# Designing a minibinder for a fish CARD protein

A lone histidine, able both to pack and to hydrogen-bond through its ring, sits on a helix of the target, a CARD domain-containing protein from teleost fish.

Target sequence, possibly a single domain: MSDISESIKDAVISVLPSVPEETLTLLVETILHQGVESKDDLQYIREQEIAEVIRPIQCRKLLNAWK

The starting binder has 84 residues, and its placement on the target is uncertain.

Starting sequence: QEESEEEEEAAEDAFFDFNQSILIYLFRPLKRFLRRLARRLAQQGASAGEIRAAEREAMSRFLQAFRRWRQATREIFFRILRSQ

A model of the two together, with the target as the first chain:
């Protein structure tokens, strides 16, 4: 639980280092509730699952980096 | 021409910021709801897998409802901005 949450945080910060803490927390929780169990699962996250939390450019950067 | 494109970008940014603020505001009560849902299902004998599936469905339905609300309010938001 804590380990995967930290792994997801790191995966987001490595791409979007300036994201505010509140946005980061919301994003990580949103991703966890999609059923992500490892960093490898991030490649299956769909745009519509995170589009409400971050701007379109940020979403594209994350999804491209996680492919 | 250029000013019009900048105004559209600014309006999109404002609409996003408005919606993001609402989503962040709703996130704490949403987390509380999901915890209570999981607790209730566990007390009813649901497996860990069933609980995780229920949480995913509830989160998905919440985000889908929020997306519909955003789409429904978008034209109103932009109409107000254009009337200025």
């Amino acid at each position: 639980m804590s380990d995967i949450s930290e792994s997801i945080k790191d995966a987001v910060i490595s791409v979007l280092p300036s994201v505010p803490e509140e946005t980061l927390t919301l994003l990580v929780e949103t991703i966890l509730h999609q059923g992500v169990e490892s960093k490898d699962d991030l490649q299956y996250i769909r745009e519509q699952e995170i589009a409400e939390v971050i701007r379109p450019i940020q979403c594209r950067k994350l999804l491209n980096a996680w492919k | 021409q250029e000013e019009s494109e900048e105004e559209e970008e600014a309006a999109e940014d404002a609409f996003f910021d408005f919606n993001q603020s609402i989503l962040i505001y709703l996130f704490r009560p949403l987390k509380r709801f999901l915890r209570r849902l999981a607790r209730r299902l566990a007390q009813q004998g649901a497996s860990a897998g069933e609980i995780r599936a229920a949480e995913r469905e509830a989160m998905s339905r919440f985000l889908q409802a929020f997306r519909r609300w955003r789409q429904a309010t978008r034209e109103i938001f932009f109409r107000i901005l254009r009337s200025q």

Every structure and binding outcome here comes from computational prediction, not measurement. Each design is made from, and compared with, the best one so far, called the incumbent. All mutations are in the binder.

## Design 1

Problem: What happens with F16D, Q20E and L23N in the first helix, plus F66H in the second?

Solution: Predicted affinity decreases, and the start remains the incumbent. Three hydrophobic side chains become polar, which may remove useful packing surface, but neither binder is placed reliably and no single mutation can be blamed.

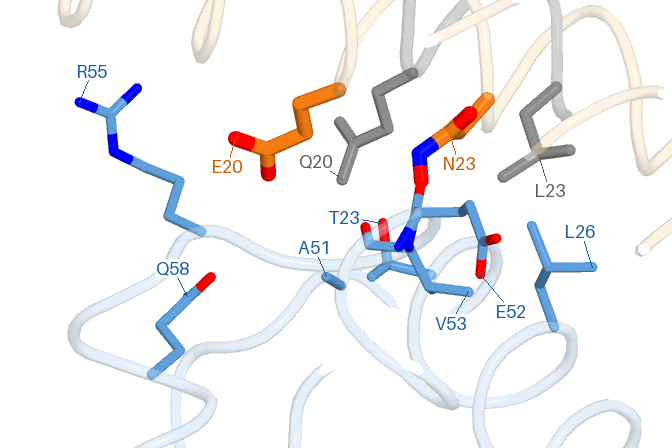
L23N and Q20E are shown with target Thr23, Leu26, Glu52, Val53 and Arg55, with old side chains gray, new ones orange and target residues blue. In every panel, a dashed line is a polar contact in that particular model; a bond that most other predictions lack is treated as absent in the text.

## Design 2

Problem: How does R52G, in the second helix, affect the binder?

Solution: Predicted affinity stays about the same, so the mutation is not kept. A long, positive side chain disappears, but with both placements uncertain there are no contacts to compare.

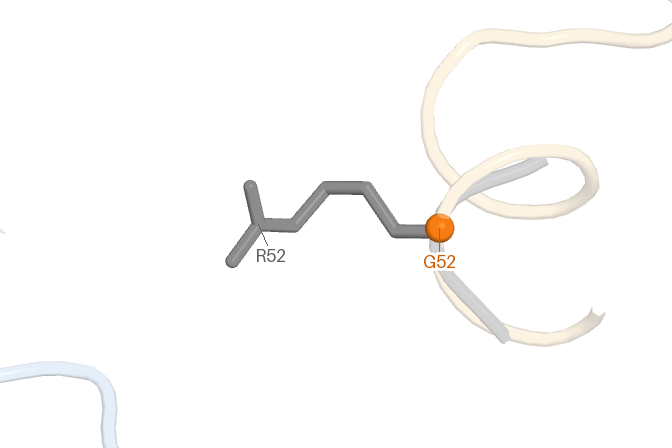
R52G is shown with the old binder overlaid on the new pose and no target residue near enough to draw.

## Design 3

Problem: What comes of combining D17T, F27Y and L34N in the first helix with I76E in the second?

Solution: The design is predicted to bind about as tightly as the incumbent, which stays. The mutations move a negative charge and make three hydrophobic positions more polar, yet the binding arrangement remains unresolved.

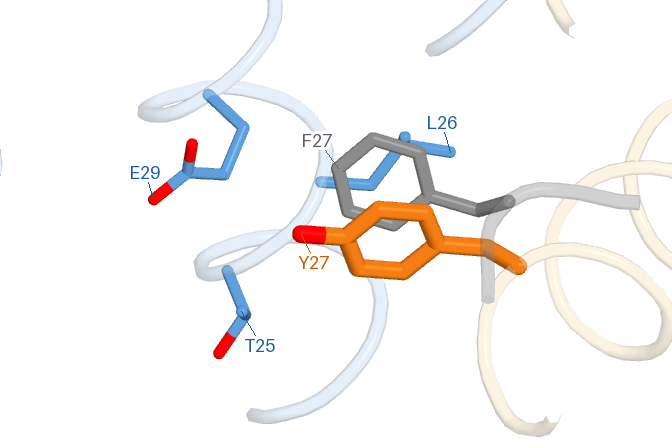
F27Y appears with target Thr25, Leu26 and Glu29.

## Design 4

Problem: Does D17E, in the first helix, make a difference?

Solution: Predicted affinity is essentially unchanged, and the binder keeps Asp17. Glutamate carries the same charge one carbon farther out, and that reach does not settle the binder's position.

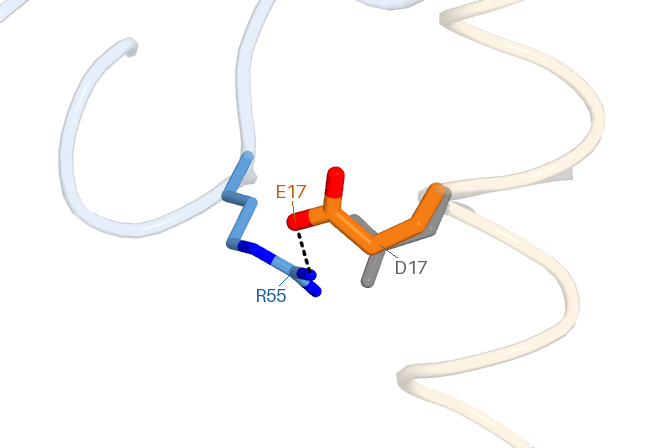
D17E is drawn with target Arg55.

## Design 5

Problem: How do the first-helix mutations D17G and F27Y fare together?

Solution: They leave predicted affinity about level and are not carried forward. This design does have a credible placement: binder Tyr27 rests against target Thr25 and Leu26, while binder Gly17 grazes target Arg55. A better-defined pose need not mean tighter predicted binding.

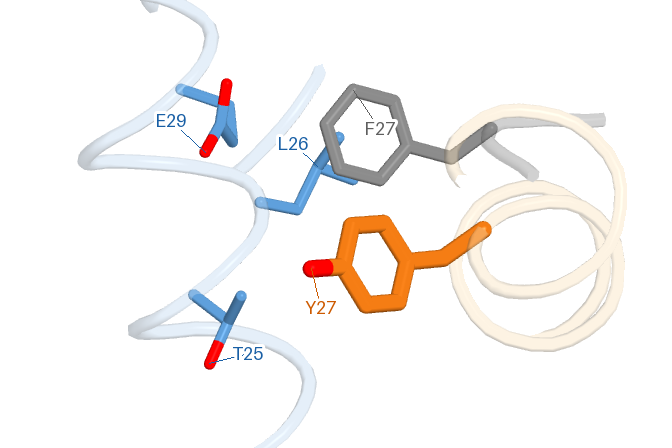
Target Thr25, Leu26 and Glu29 accompany F27Y.

## Design 6

Problem: What is the effect of F16V and F27I, both in the first helix?

Solution: The pair is predicted to weaken binding and is dropped. Two aromatic rings give way to smaller, branched side chains. Lost packing area is a possible cause, though there are no trustworthy contacts to confirm it.

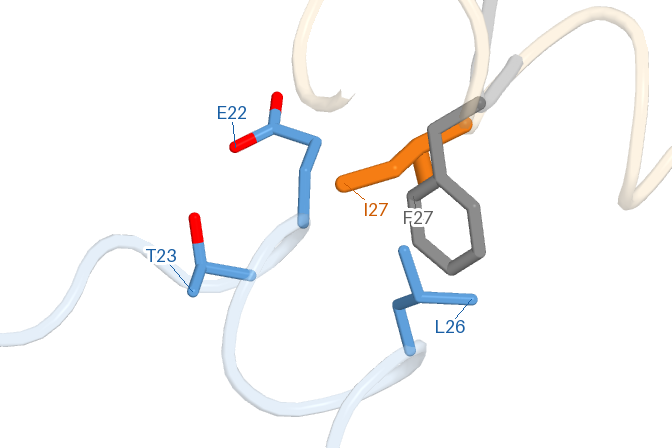
F27I is shown with target Glu22, Thr23 and Leu26, the old binder overlaid on the new pose.

## Design 7

Problem: What does M59Q do in the second helix?

Solution: Predicted affinity is lower, so binder Met59 stays. Glutamine is about as long as methionine but ends in a polar amide. This suggests a preference for nonpolar character, although neither binder has a dependable placement.

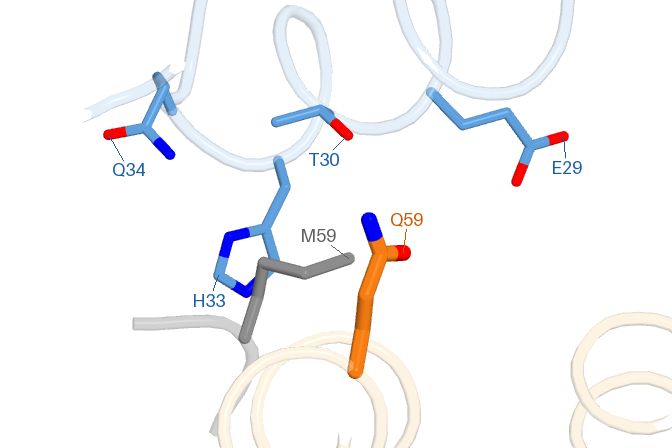
M59Q appears with target Glu29, Thr30, His33 and Gln34.

## Design 8

Problem: How does the binder respond to R67F in its second helix?

Solution: It is predicted to bind more weakly, and its Arg67 is retained. Phenylalanine cannot form arginine's salt bridges, which might matter against an acidic target, but the poses are too uncertain to show this.

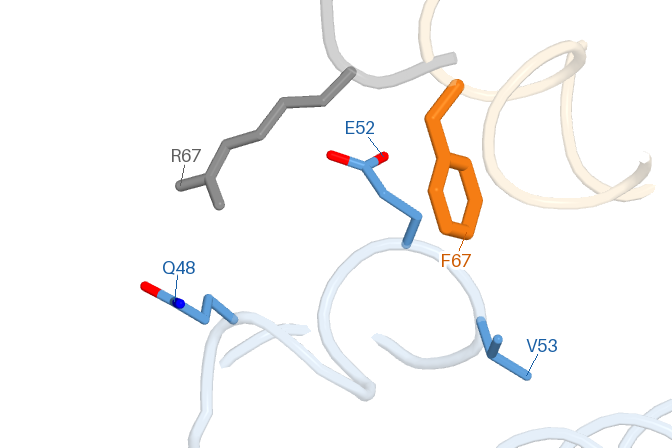
R67F is drawn with target Gln48, Glu52 and Val53.

## Design 9

Problem: What does F27I do on its own?

Solution: Predicted affinity decreases, leaving the start as incumbent. This first-helix mutation is therefore unfavorable even without F16V. A flat ring may suit the position better than a branched chain, though no reliable interface is available to check.

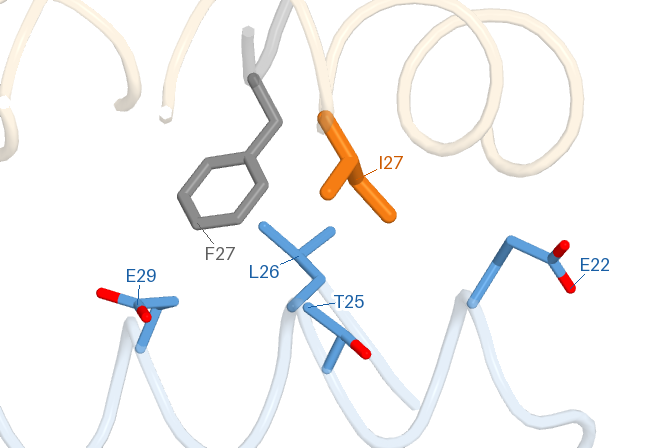
F27I is shown with target Glu22, Thr25, Leu26 and Glu29.

## Design 10

Problem: What follows from I24L in the first helix?

Solution: The mutation is predicted to strengthen binding, and this design becomes the incumbent. The previously unplaced binder now takes a definite position, with its Leu24 against target Glu22 and Leu26. Leucine branches farther from the backbone than isoleucine and generally suits helices better, so either shape or helix stability could be responsible.

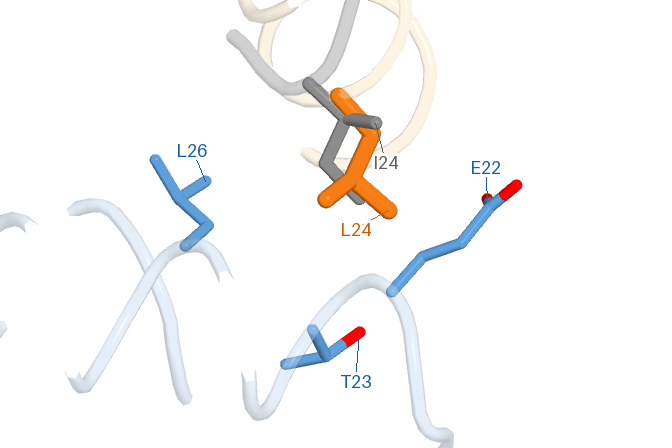
I24L appears with target Glu22, Thr23 and Leu26.

## Design 11

Problem: What does M59F do in the second helix?

Solution: Predicted affinity increases, and Phe59 joins Leu24 in the incumbent. Methionine contacts only target His33, whereas phenylalanine also reaches target Glu29 and Thr30. The broad ring plausibly covers more of this target helix while keeping the nonpolar character that glutamine lacks.

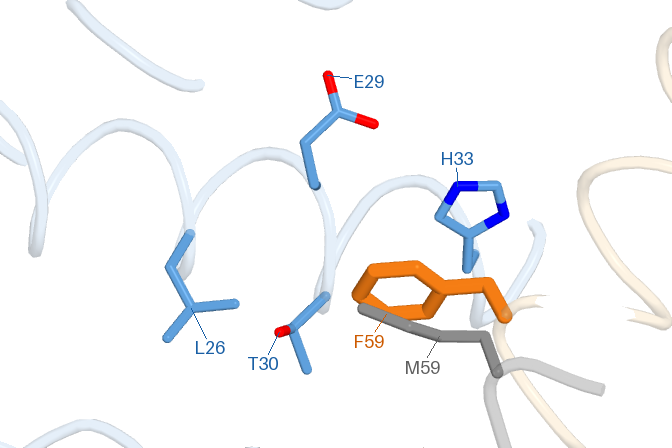
M59F is drawn with target Leu26, Glu29, Thr30 and His33.

## Design 12

Problem: How do F27Y and P29E, both in the first helix, fare together?

Solution: The design is predicted to bind more tightly, and both mutations enter the incumbent. Binder Phe27 lies against target Thr25, Leu26 and Glu29, while its replacement, Tyr27, meets target Glu22 and Leu26. Binder position 29 makes no lasting contact either way, but removing proline may regularize the helix.

Elsewhere, binder Leu23 gains packing with target Val53, and target Glu22 picks up a contact from binder Arg28 and a salt bridge from binder Lys31. Binder Arg56 loses touch with target His33. The interface appears to shift, and neither mutation can be credited alone.

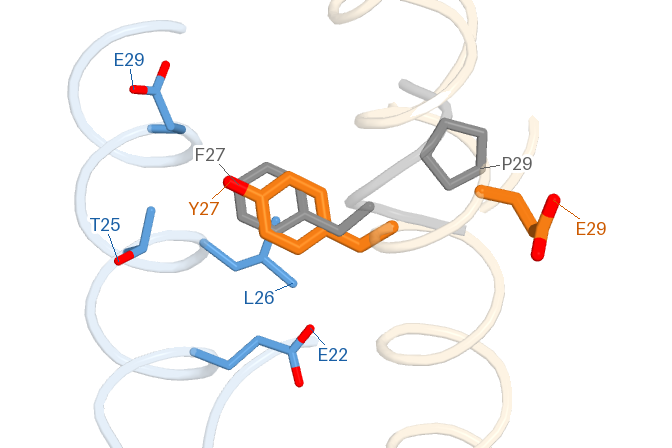
F27Y and P29E are shown with target Glu22, Thr25, Leu26 and Glu29.

## Design 13

Problem: What follows from F59I in the second helix?

Solution: Predicted affinity is far lower, and the incumbent stands. Binder Phe59 now spans target Leu26, Glu29, Thr30 and His33, of which isoleucine retains only Glu29. Binder Arg67 also loses its packing against target Glu52. Hydrophobicity alone seems insufficient at position 59, where reach and shape probably matter too.

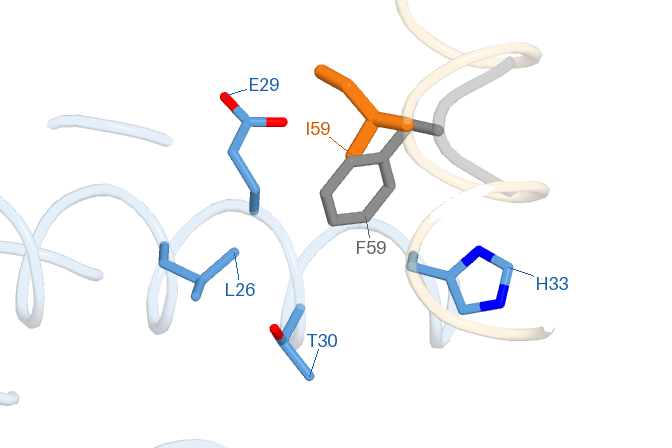
F59I appears with target Leu26, Glu29, Thr30 and His33.

## Design 14

Problem: What happens with D13N in the first helix, plus R56Y, F59N and F66D in the second?

Solution: The set is predicted to weaken binding greatly and is discarded. In the incumbent, binder Asp13 forms a salt bridge with target Arg55, binder Phe59 covers the patch around target His33, and binder Phe66 leans on target Glu52. Binder Arg56 has no persistent partner.

The mutant can no longer be placed with confidence. Losing the ring at position 59 and putting an acid near target Glu52 are plausible causes, but the mutations' effects cannot be separated.

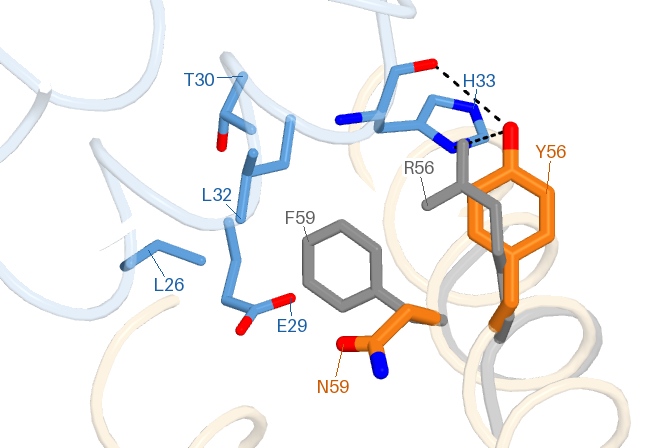
F59N and R56Y are drawn with target Leu26, Glu29, Thr30, Leu32 and His33.

## Design 15

Problem: What comes of N19S and Q20H in the first helix, with I51V and S60G in the second?

Solution: Predicted affinity is higher, and all four mutations pass into the incumbent. Binder His20 preserves the hydrogen bond that Gln20 makes to the backbone of target Val53, adds one to target Thr23, and packs against both residues. Binder Ser60 hydrogen-bonds to target His33, which the new glycine only brushes. Binder positions 19 and 51 lack stable contacts before and after.

Histidine's ability to pack and hydrogen-bond at once may outweigh the lost bond, but no design tests Q20H alone.

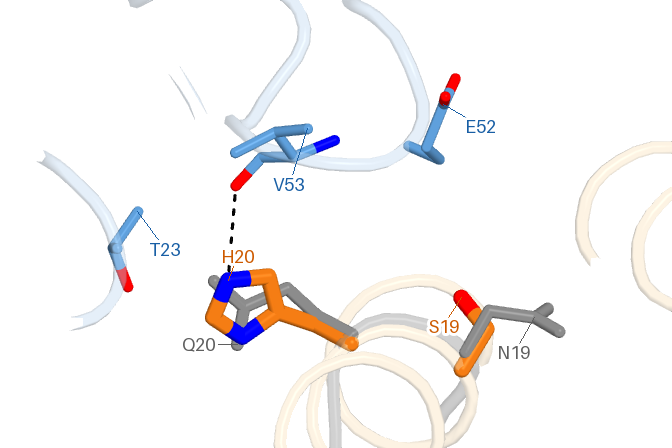
Q20H and N19S appear with target Thr23, Glu52 and Val53.

## Design 16

Problem: What is the effect of Y25E and R39A in the first helix?

Solution: Predicted affinity holds about steady, so neither is adopted. The binder's net charge shifts in the negative direction, but neither position consistently touches the target before or after, which may explain the indifference.

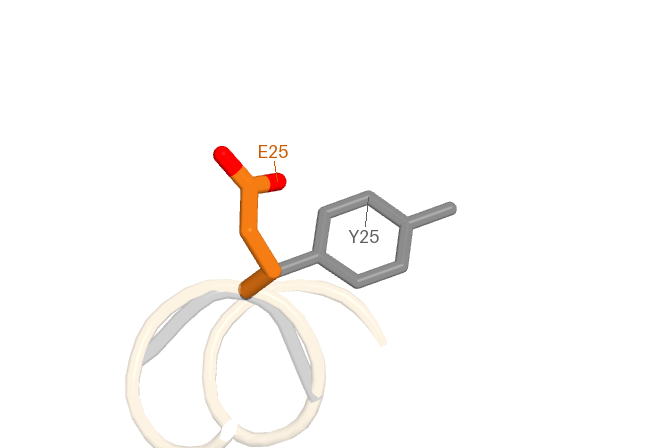
Y25E is shown with no target residue close enough to draw.

## Design 17

Problem: What does Y25E do on its own?

Solution: Predicted affinity is again much the same, and the incumbent remains. Neither tyrosine nor glutamate engages the target steadily from this first-helix position, and it seems unlikely that R39A masks an effect in the previous design.

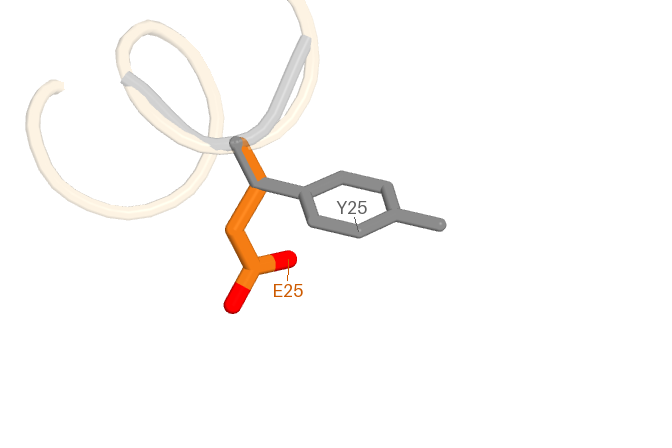
Y25E appears without any target residue in drawing range.

## What the target wants

The best overall is design 15, which is predicted to bind far more tightly than the start and has a confidently modelled interface. It carries N19S, Q20H, I24L, F27Y, P29E, I51V, M59F and S60G.

Final sequence: QEESEEEEEAAEDAFFDFSHSILLYLYRELKRFLRRLARRLAQQGASAGEVRAAEREAFGRFLQAFRRWRQATREIFFRILRSQ

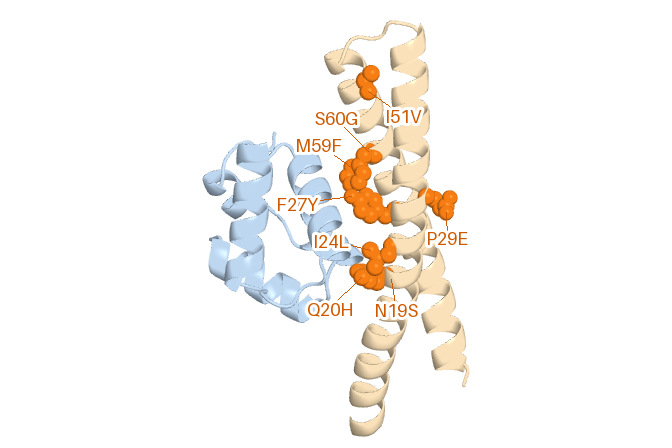
The whole final complex shows the target in pale blue and the binder in pale orange, with side chains that differ from the start as orange spheres.

The predictions most clearly favor two binder residues, each tested alone: a broad aromatic Phe59 across target Leu26, Glu29, Thr30 and His33, and Leu24 beside target Glu22. They also favor a ring at binder position 27, against target Leu26. Binder His20, linking target Thr23 and Val53, is supported only as part of a group, as is the removal of binder Pro29.

Further nonpolar packing in the model comes from binder Phe16 on target Val53, Ile54 and Arg55, and from binder Leu23 on target Leu26, Glu52 and Val53. Binder Leu63 meets target His33, and binder Phe66 meets target Glu52.

Complementary charges complete the interface, though their individual contributions are mostly untested. Binder Arg28 and Lys31 form salt bridges with target Glu22, and binder Asp17 forms one with target Arg55. Binder Arg67 hydrogen-bonds to the backbone of target Glu49 and pairs with target Glu52, which binder Arg70 also touches.

The predictions argue against isoleucine at binder positions 27 and 59, a polar amide at 59, and phenylalanine at 67. Less certainly, they disfavor polar replacements at 16, 23 and 66, which appear only in combinations. Overall, they favor aromatic rings and leucines shaped to the target's surface, bordered by charges opposite to the target's own.